Biochemist: How does a binder cover exposed nonpolar side chains when carboxylates lie all around them? That is the problem at this site on a bacterial carrier domain-containing protein, and the candidate is an 86-residue helical minibinder.

Target sequence: MKDKIETIILEALNEVLEDNGIDHKLNSEDILFGDKGILDSMDLVNALVEIESRIADEFDKDISIVNEKAFSMKNSPFSNVNRLTEFVSELV

Starting binder: SPPVEEFLELIFDILDKIINGEFKDLDSLLKIVLDIRDEFKELVDEGISKEEIDYILDVLDKKLEDLTSERGRKFIKAVLRIIKKV

Predicted structure:
């Protein structure tokens, strides 16, 4: 379950980077967002929307990654792939 | 139709602000995305036709071709993703 969710997340992130003309493939340890992150805020938004779409298709379940919970978390789930995978896994 | 034009006006008003450097923080962008998704879902719930959806997509695609602002282009791409999901 978690491995499949991580794969979906990585594929969605890489698609957003490819749309931006960036030929860099992310792995589970890469820093996504923040001071050393590869994504700016708009890139992250695009990726989250894409992940929601792919999760709905794969698991036949509508999740909201972009929700009030994500806003209130002291340690953002968007800083790296591992944290994002954990967060998305709890929503599925 | 007036609801479709109002939705497009909302999108382009936000686009202008984004091009001018507003909403750079993640929290404000996520809130905008939630608002846009809710507005489009309301439009669909009120009975928007496929032809009206195609019109919105065509307008946004054409705007994307004209844009030189990278943040603006990314924003329109995000809106397109939202519309296609709903």

Structural biologist: The structures, and every verdict on whether a swap helps binding, are computed rather than measured. All swaps are in the binder, and each mutant is compared with the parent sequence, the best design so far.

Biochemist: What comes of isoleucine in place of Val33, phenylalanine in place of Leu34 and tyrosine in place of Phe75?

Structural biologist: They are predicted to be tolerated, but only improvements are carried forward. Positions 33 and 75 keep their target partners, Val45 and Met42. Phe34 trades the target's Phe71 for Val49 and Glu52.

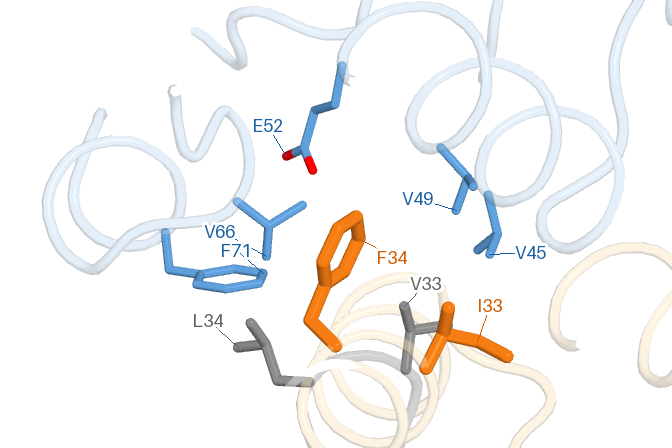
Phe34 and Ile33 near target Val45, Val49 and Val66, with old side chains gray, new ones orange and target residues blue. Only one of the repeated predictions is pictured each time, with dashes for its possible hydrogen bonds; only those that persist from model to model count as bonds in the text.

Biochemist: And phenylalanine in place of Leu30, glutamine in place of Lys77, isoleucine in place of Arg81 and tyrosine in place of Lys85?

Structural biologist: That mutant ranks about the same. The salt bridges from Arg81 and Lys85 disappear, while Phe30 reaches the target's Val45, Leu48 and Phe78. Added nonpolar contact may offset the lost charge pairing.

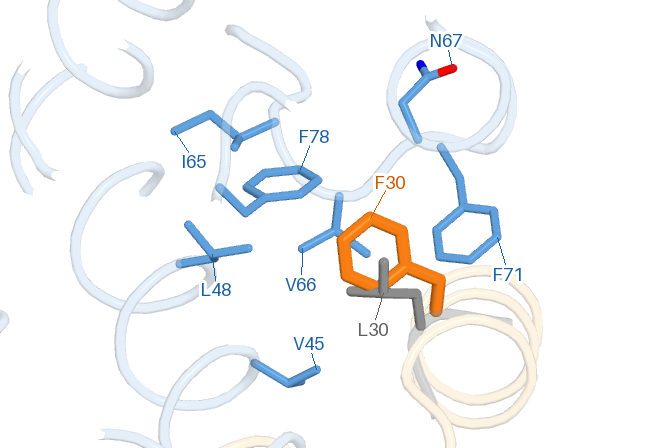
Phenylalanine in place of Leu30, near target Val45, Leu48 and Phe78.

Biochemist: What about lysine in place of Leu30, phenylalanine in place of Leu34, histidine in place of Phe75 and glutamate in place of Lys77?

Structural biologist: It ranks far worse. The model cannot place this binder reliably, so contacts offer no explanation.

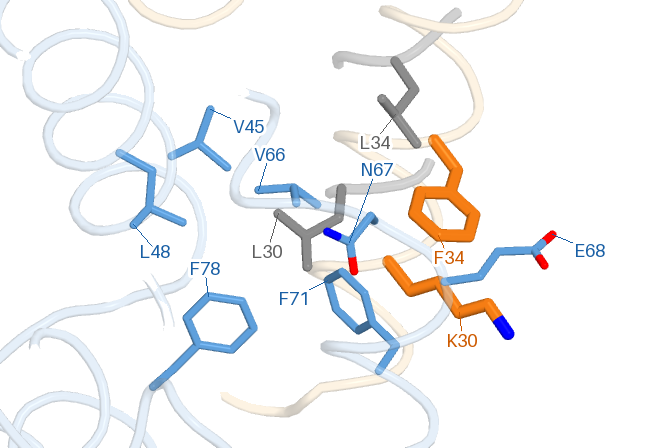
The Lys30 and Phe34 swaps, with target Val66 and Phe71.

Biochemist: Threonine in place of Asp27, glutamate in place of Leu29, tyrosine in place of Lys77 and alanine in place of Arg81?

Structural biologist: The set is predicted to be damaging. Ala81 cannot reproduce arginine's salt bridges to target Asp19 and Glu50, though that loss was tolerated with isoleucine. Glu29 also sets a charge against the target's nonpolar Met42, which may be costly.

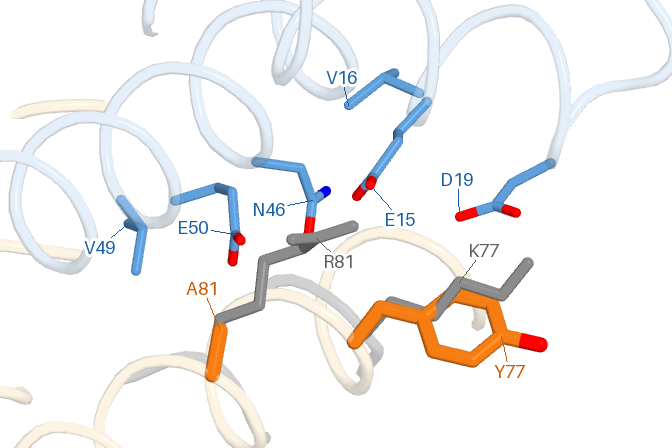
The Ala81 and Tyr77 swaps, with target Asp19, Asn46 and Glu50.

Biochemist: How about glutamine in place of Lys31 and histidine in place of Phe75?

Structural biologist: By the model, this mutant is far less likely to bind, and no dependable complex emerges. In the parent sequence, Lys31 only grazes target Phe71, whereas Phe75 rests on target Met42. Both severe setbacks share the more polar His75, making it the suspect.

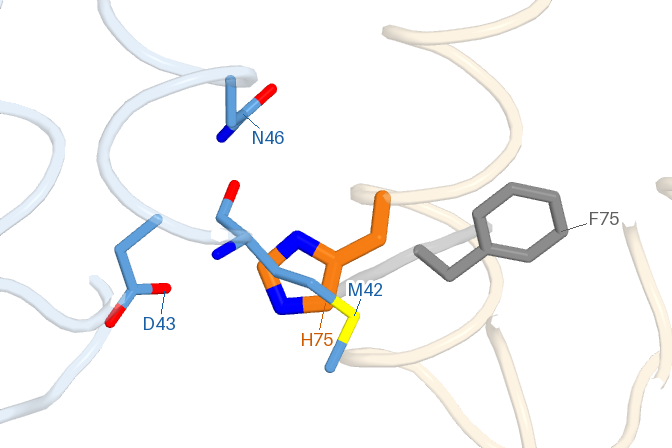
Histidine in place of Phe75, with target Met42, Asp43 and Asn46.

Biochemist: Tyrosine in place of Asp27, valine in place of Lys74 and methionine in place of Phe75?

Structural biologist: That ranks worse. Tyr27 and Met75 preserve the old contacts, but Val74 gives up lysine's salt bridges to target Asp40 and Asp43, the likeliest cause.

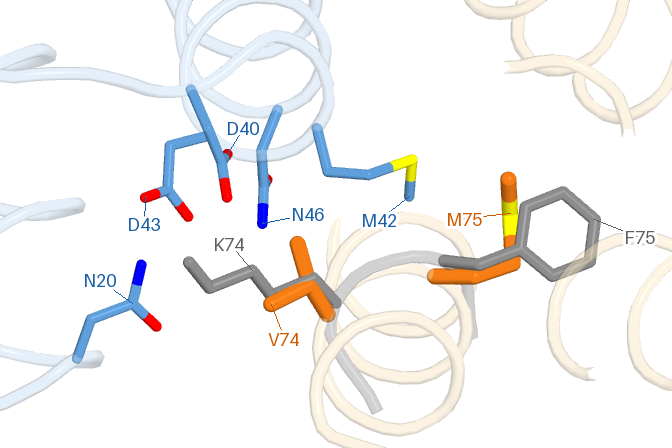
The Val74 and Met75 swaps, with target Asp40, Met42 and Asp43.

Biochemist: What happens with aspartate in place of Leu30, alanine in place of Leu34 and lysine in place of Arg71?

Structural biologist: The ranking hardly moves. Asp30 leaves target Val66 and hydrogen-bonds to the backbone of target Glu68, perhaps compensating for lost packing. Ala34 has no lasting contact, and position 71 stays peripheral.

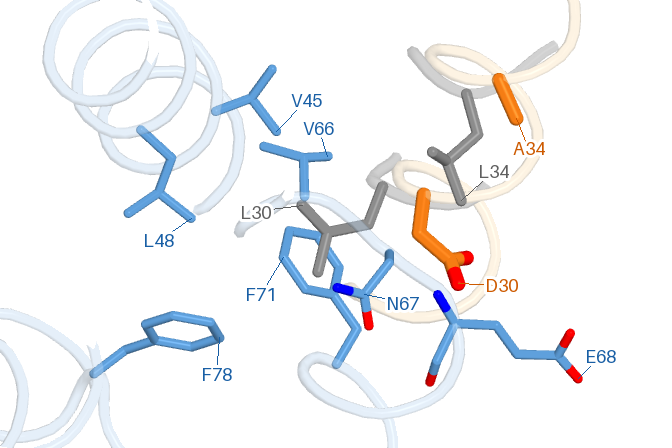
The Asp30 and Ala34 swaps, with target Asn67, Glu68 and Phe71.

Biochemist: Histidine in place of Lys24, glutamine in place of Leu29, tyrosine in place of Arg71 and tyrosine in place of Lys74?

Structural biologist: Together they rank worse. Tyr74 still touches target Met42 but cannot form salt bridges with the neighboring aspartates. Position 24 loses its backbone hydrogen bond to target Ser41, and Gln29's new hydrogen bonds apparently don't make up the difference.

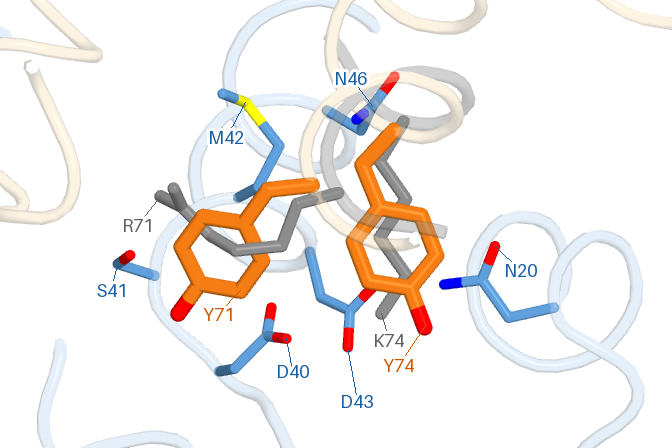
The Tyr74 and Tyr71 swaps, with target Asp40, Ser41 and Asp43.

Biochemist: And tyrosine in place of Leu30 with tryptophan in place of Phe75?

Structural biologist: The pair is predicted to be tolerated, without gain. Trp75 stays on target Met42. Tyr30 hydrogen-bonds to target Glu52 and Ser64, but the binder's Arg37 loses its bridge to that glutamate, possibly an even exchange.

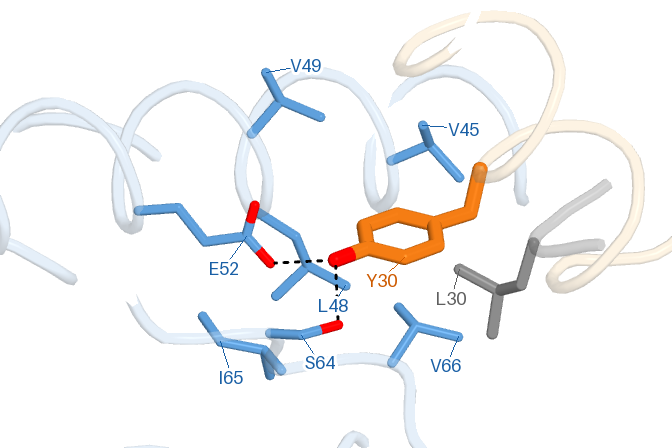
Tyrosine in place of Leu30, near target Glu52 and Ser64.

Biochemist: Isoleucine in place of Leu29, serine in place of Glu51 and arginine in place of Lys85?

Structural biologist: This ranks level with the parent sequence. Ile29 adds contact with target Val45, position 85 shifts its salt bridge from target Glu52 to Asp62, and position 51 has no steady partner either way.

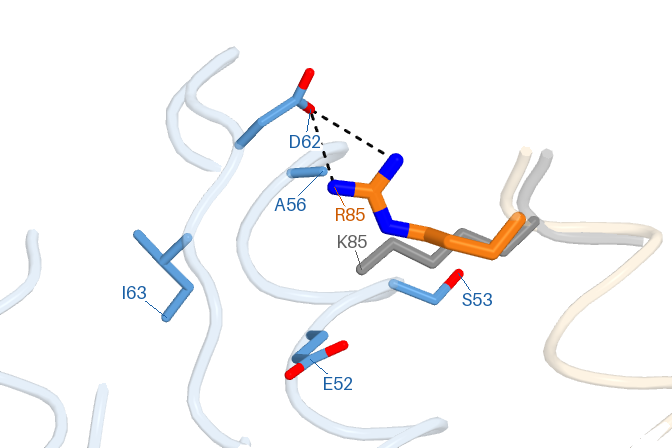
Arginine in place of Lys85, near target Glu52, Ser53 and Asp62.

Biochemist: What of histidine in place of Ile18, glutamate in place of Lys24, valine in place of Leu26 and asparagine in place of Arg81?

Structural biologist: The model finds it less likely to bind. His18 scarcely reaches target Met42, the shorter Val26 loses target Phe78, and Asn81 keeps a hydrogen bond to target Asn46 but no salt bridges. Any of these could contribute.

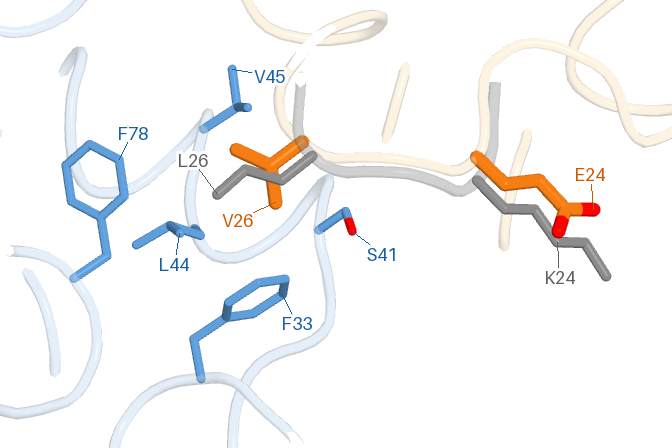
The Val26 and Glu24 swaps, with target Phe33, Ser41 and Phe78.

Biochemist: Valine in place of Leu29, valine in place of Leu34, leucine in place of Ala78 and glutamine in place of Lys85?

Structural biologist: This ranks better and becomes the parent sequence. Where Ala78 offered a backbone hydrogen bond, Leu78 lies against target Val45, Asn46 and Val49. Val29 also reaches Val45, Val34 moves to target Asn67, and Gln85 hydrogen-bonds to target Glu52. Covering the target's valines plausibly helps, though no swap is isolated.

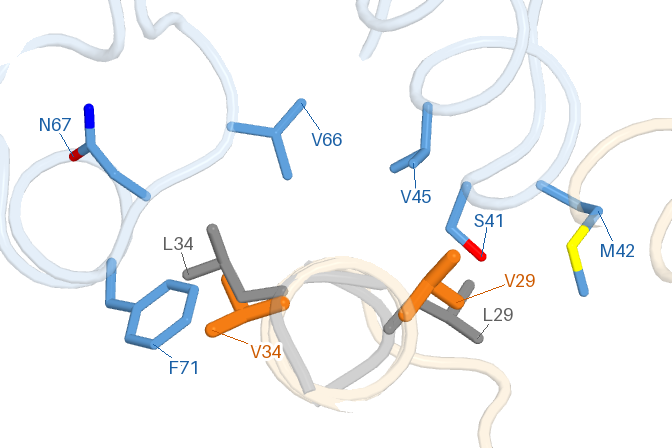
The Val29 and Val34 swaps, with target Met42, Val45 and Asn67.

Biochemist: Arginine in place of Lys24, asparagine in place of Asp25, glutamate in place of Asp27 and arginine in place of Lys31?

Structural biologist: They are predicted to be neutral, so they aren't kept. These conservative swaps preserve the contacts around target Ser41 and Phe71.

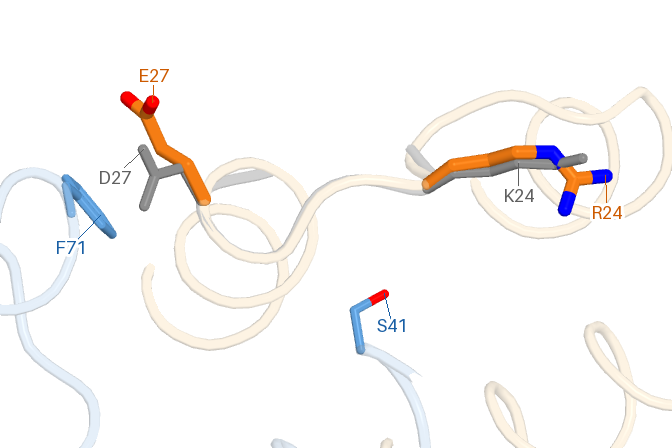
The Arg24 and Glu27 swaps, with target Ser41 and Phe71.

Biochemist: How about asparagine in place of Asp25, glutamate in place of Lys74 and histidine in place of Phe75?

Structural biologist: That is predicted to be damaging. Glu74 replaces lysine's salt bridges with a negative charge beside target Asp43, and His75 only brushes target Met42. Repulsion and poorer packing would both fit the earlier mutants.

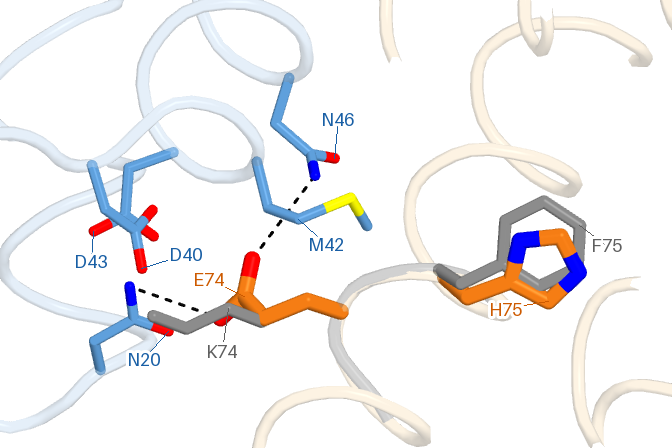
The Glu74 and His75 swaps, with target Asp40, Met42 and Asp43.

Biochemist: Glutamine in place of Lys31 and threonine in place of Val33?

Structural biologist: The mutant ranks about the same, and the parent sequence stays. Threonine, shaped like valine, still meets target Val45 and Val66. Gln31 lets go of target Phe71 at no apparent cost, further implicating His75 in their earlier pairing.

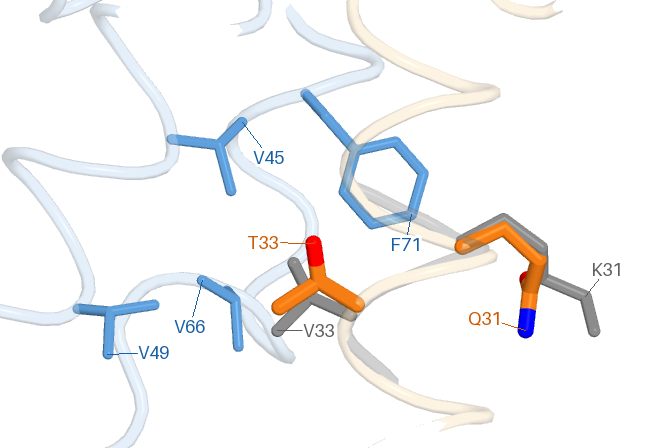
The Thr33 and Gln31 swaps, with target Val45, Val66 and Phe71.

Biochemist: Methionine in place of Leu30, tyrosine in place of Arg37 and threonine in place of Arg81?

Structural biologist: It ranks worse. Met30 trades target Val45 for Phe78. Probably more important, Arg37's salt bridge to target Glu52 goes, along with Arg81's to target Glu15, Asp19 and Glu50.

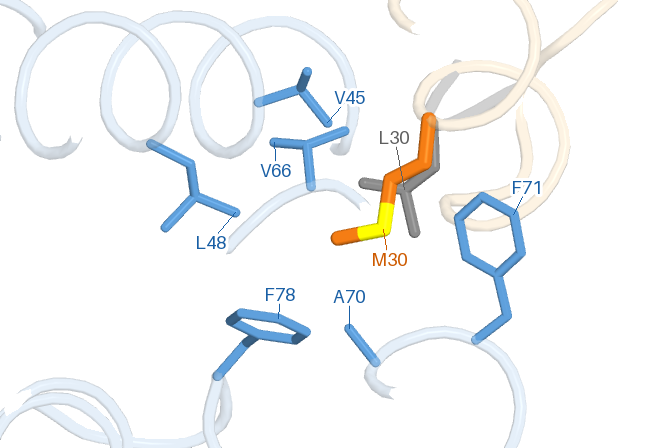
Methionine in place of Leu30, near target Val66, Phe71 and Phe78.

Biochemist: And aspartate in place of Glu6, glutamine in place of Arg71 and arginine in place of Lys77?

Structural biologist: The combination is predicted to be advantageous and is carried forward. Positions 71 and 77 previously skimmed the surface; now Gln71 hydrogen-bonds to target Asp40 and Arg77 forms a salt bridge with target Asp19. These seem likelier contributors than Asp6, which has no stable contact.

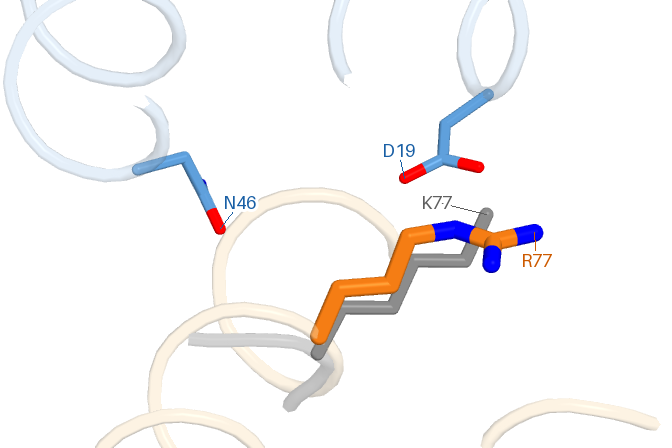
Arginine in place of Lys77, near target Asp19 and Asn46.

Biochemist: What about methionine in place of Leu30 with threonine in place of Val33?

Structural biologist: By the model it is more likely to bind, so both are kept. Met30 leaves target Val45, Ala70 and Phe71, retains Val66 and gains Phe78, while Thr33 keeps valine's partners. Flexible methionine may fit better, but each swap appeared earlier in a mutant that didn't improve, so the contacts don't settle it.

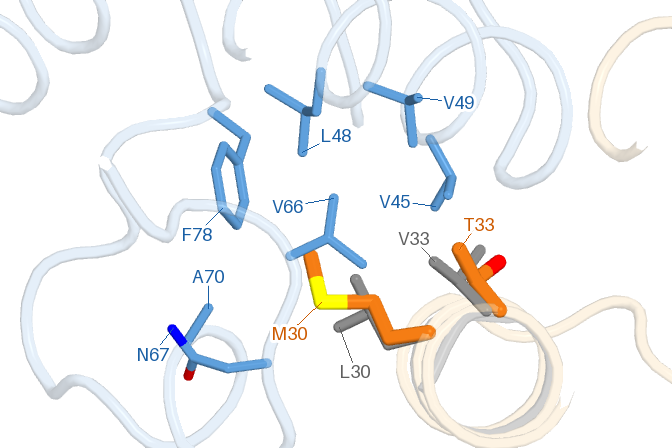
The Met30 and Thr33 swaps, with target Val45, Val66 and Phe78.

Biochemist: Which design is best overall?

Structural biologist: That one, which ranks far better than the start and has a confidently predicted interface. It carries Asp6, Val29, Met30, Thr33, Val34, Gln71, Arg77, Leu78 and Gln85.

Its sequence: SPPVEDFLELIFDILDKIINGEFKDLDSVMKITVDIRDEFKELVDEGISKEEIDYILDVLDKKLEDLTSEQGRKFIRLVLRIIKQV

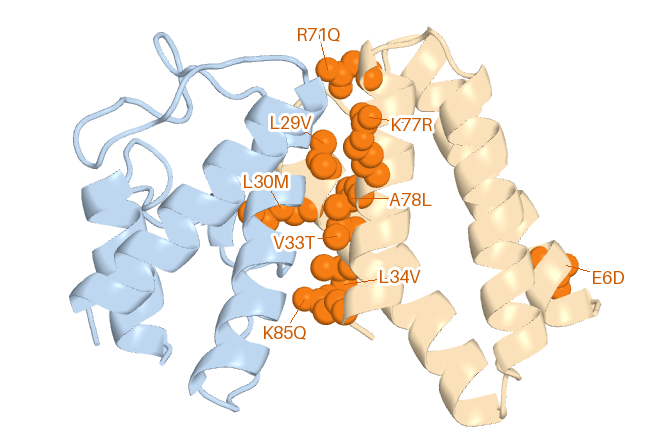
The final complex, with the target pale blue, the binder pale orange and side chains that differ from the start as orange spheres.

Biochemist: So what does this target want from a binder?

Structural biologist: The predictions favor a nonpolar center with a positive or hydrogen-bonding rim, although grouped swaps leave individual roles inferred. In the center, binder Leu26 and Met30 cover target Phe78, Val29 and Leu78 cover target Val45, and Ile18 and Phe75 meet target Met42. Position 75 also accepts tyrosine or tryptophan, while positions 30 and 34 tolerate varied chemistry.

At the rim, the model favors binder Lys74 against target Asp40 and Asp43, arginines at 37, 77 and 81 facing the other carboxylates, and glutamines at 71 and 85 for hydrogen bonds. It argues against histidine at 75, a neutral or acidic residue at 74 and, more tentatively, polar residues at 29 or removing Arg81 without added packing elsewhere.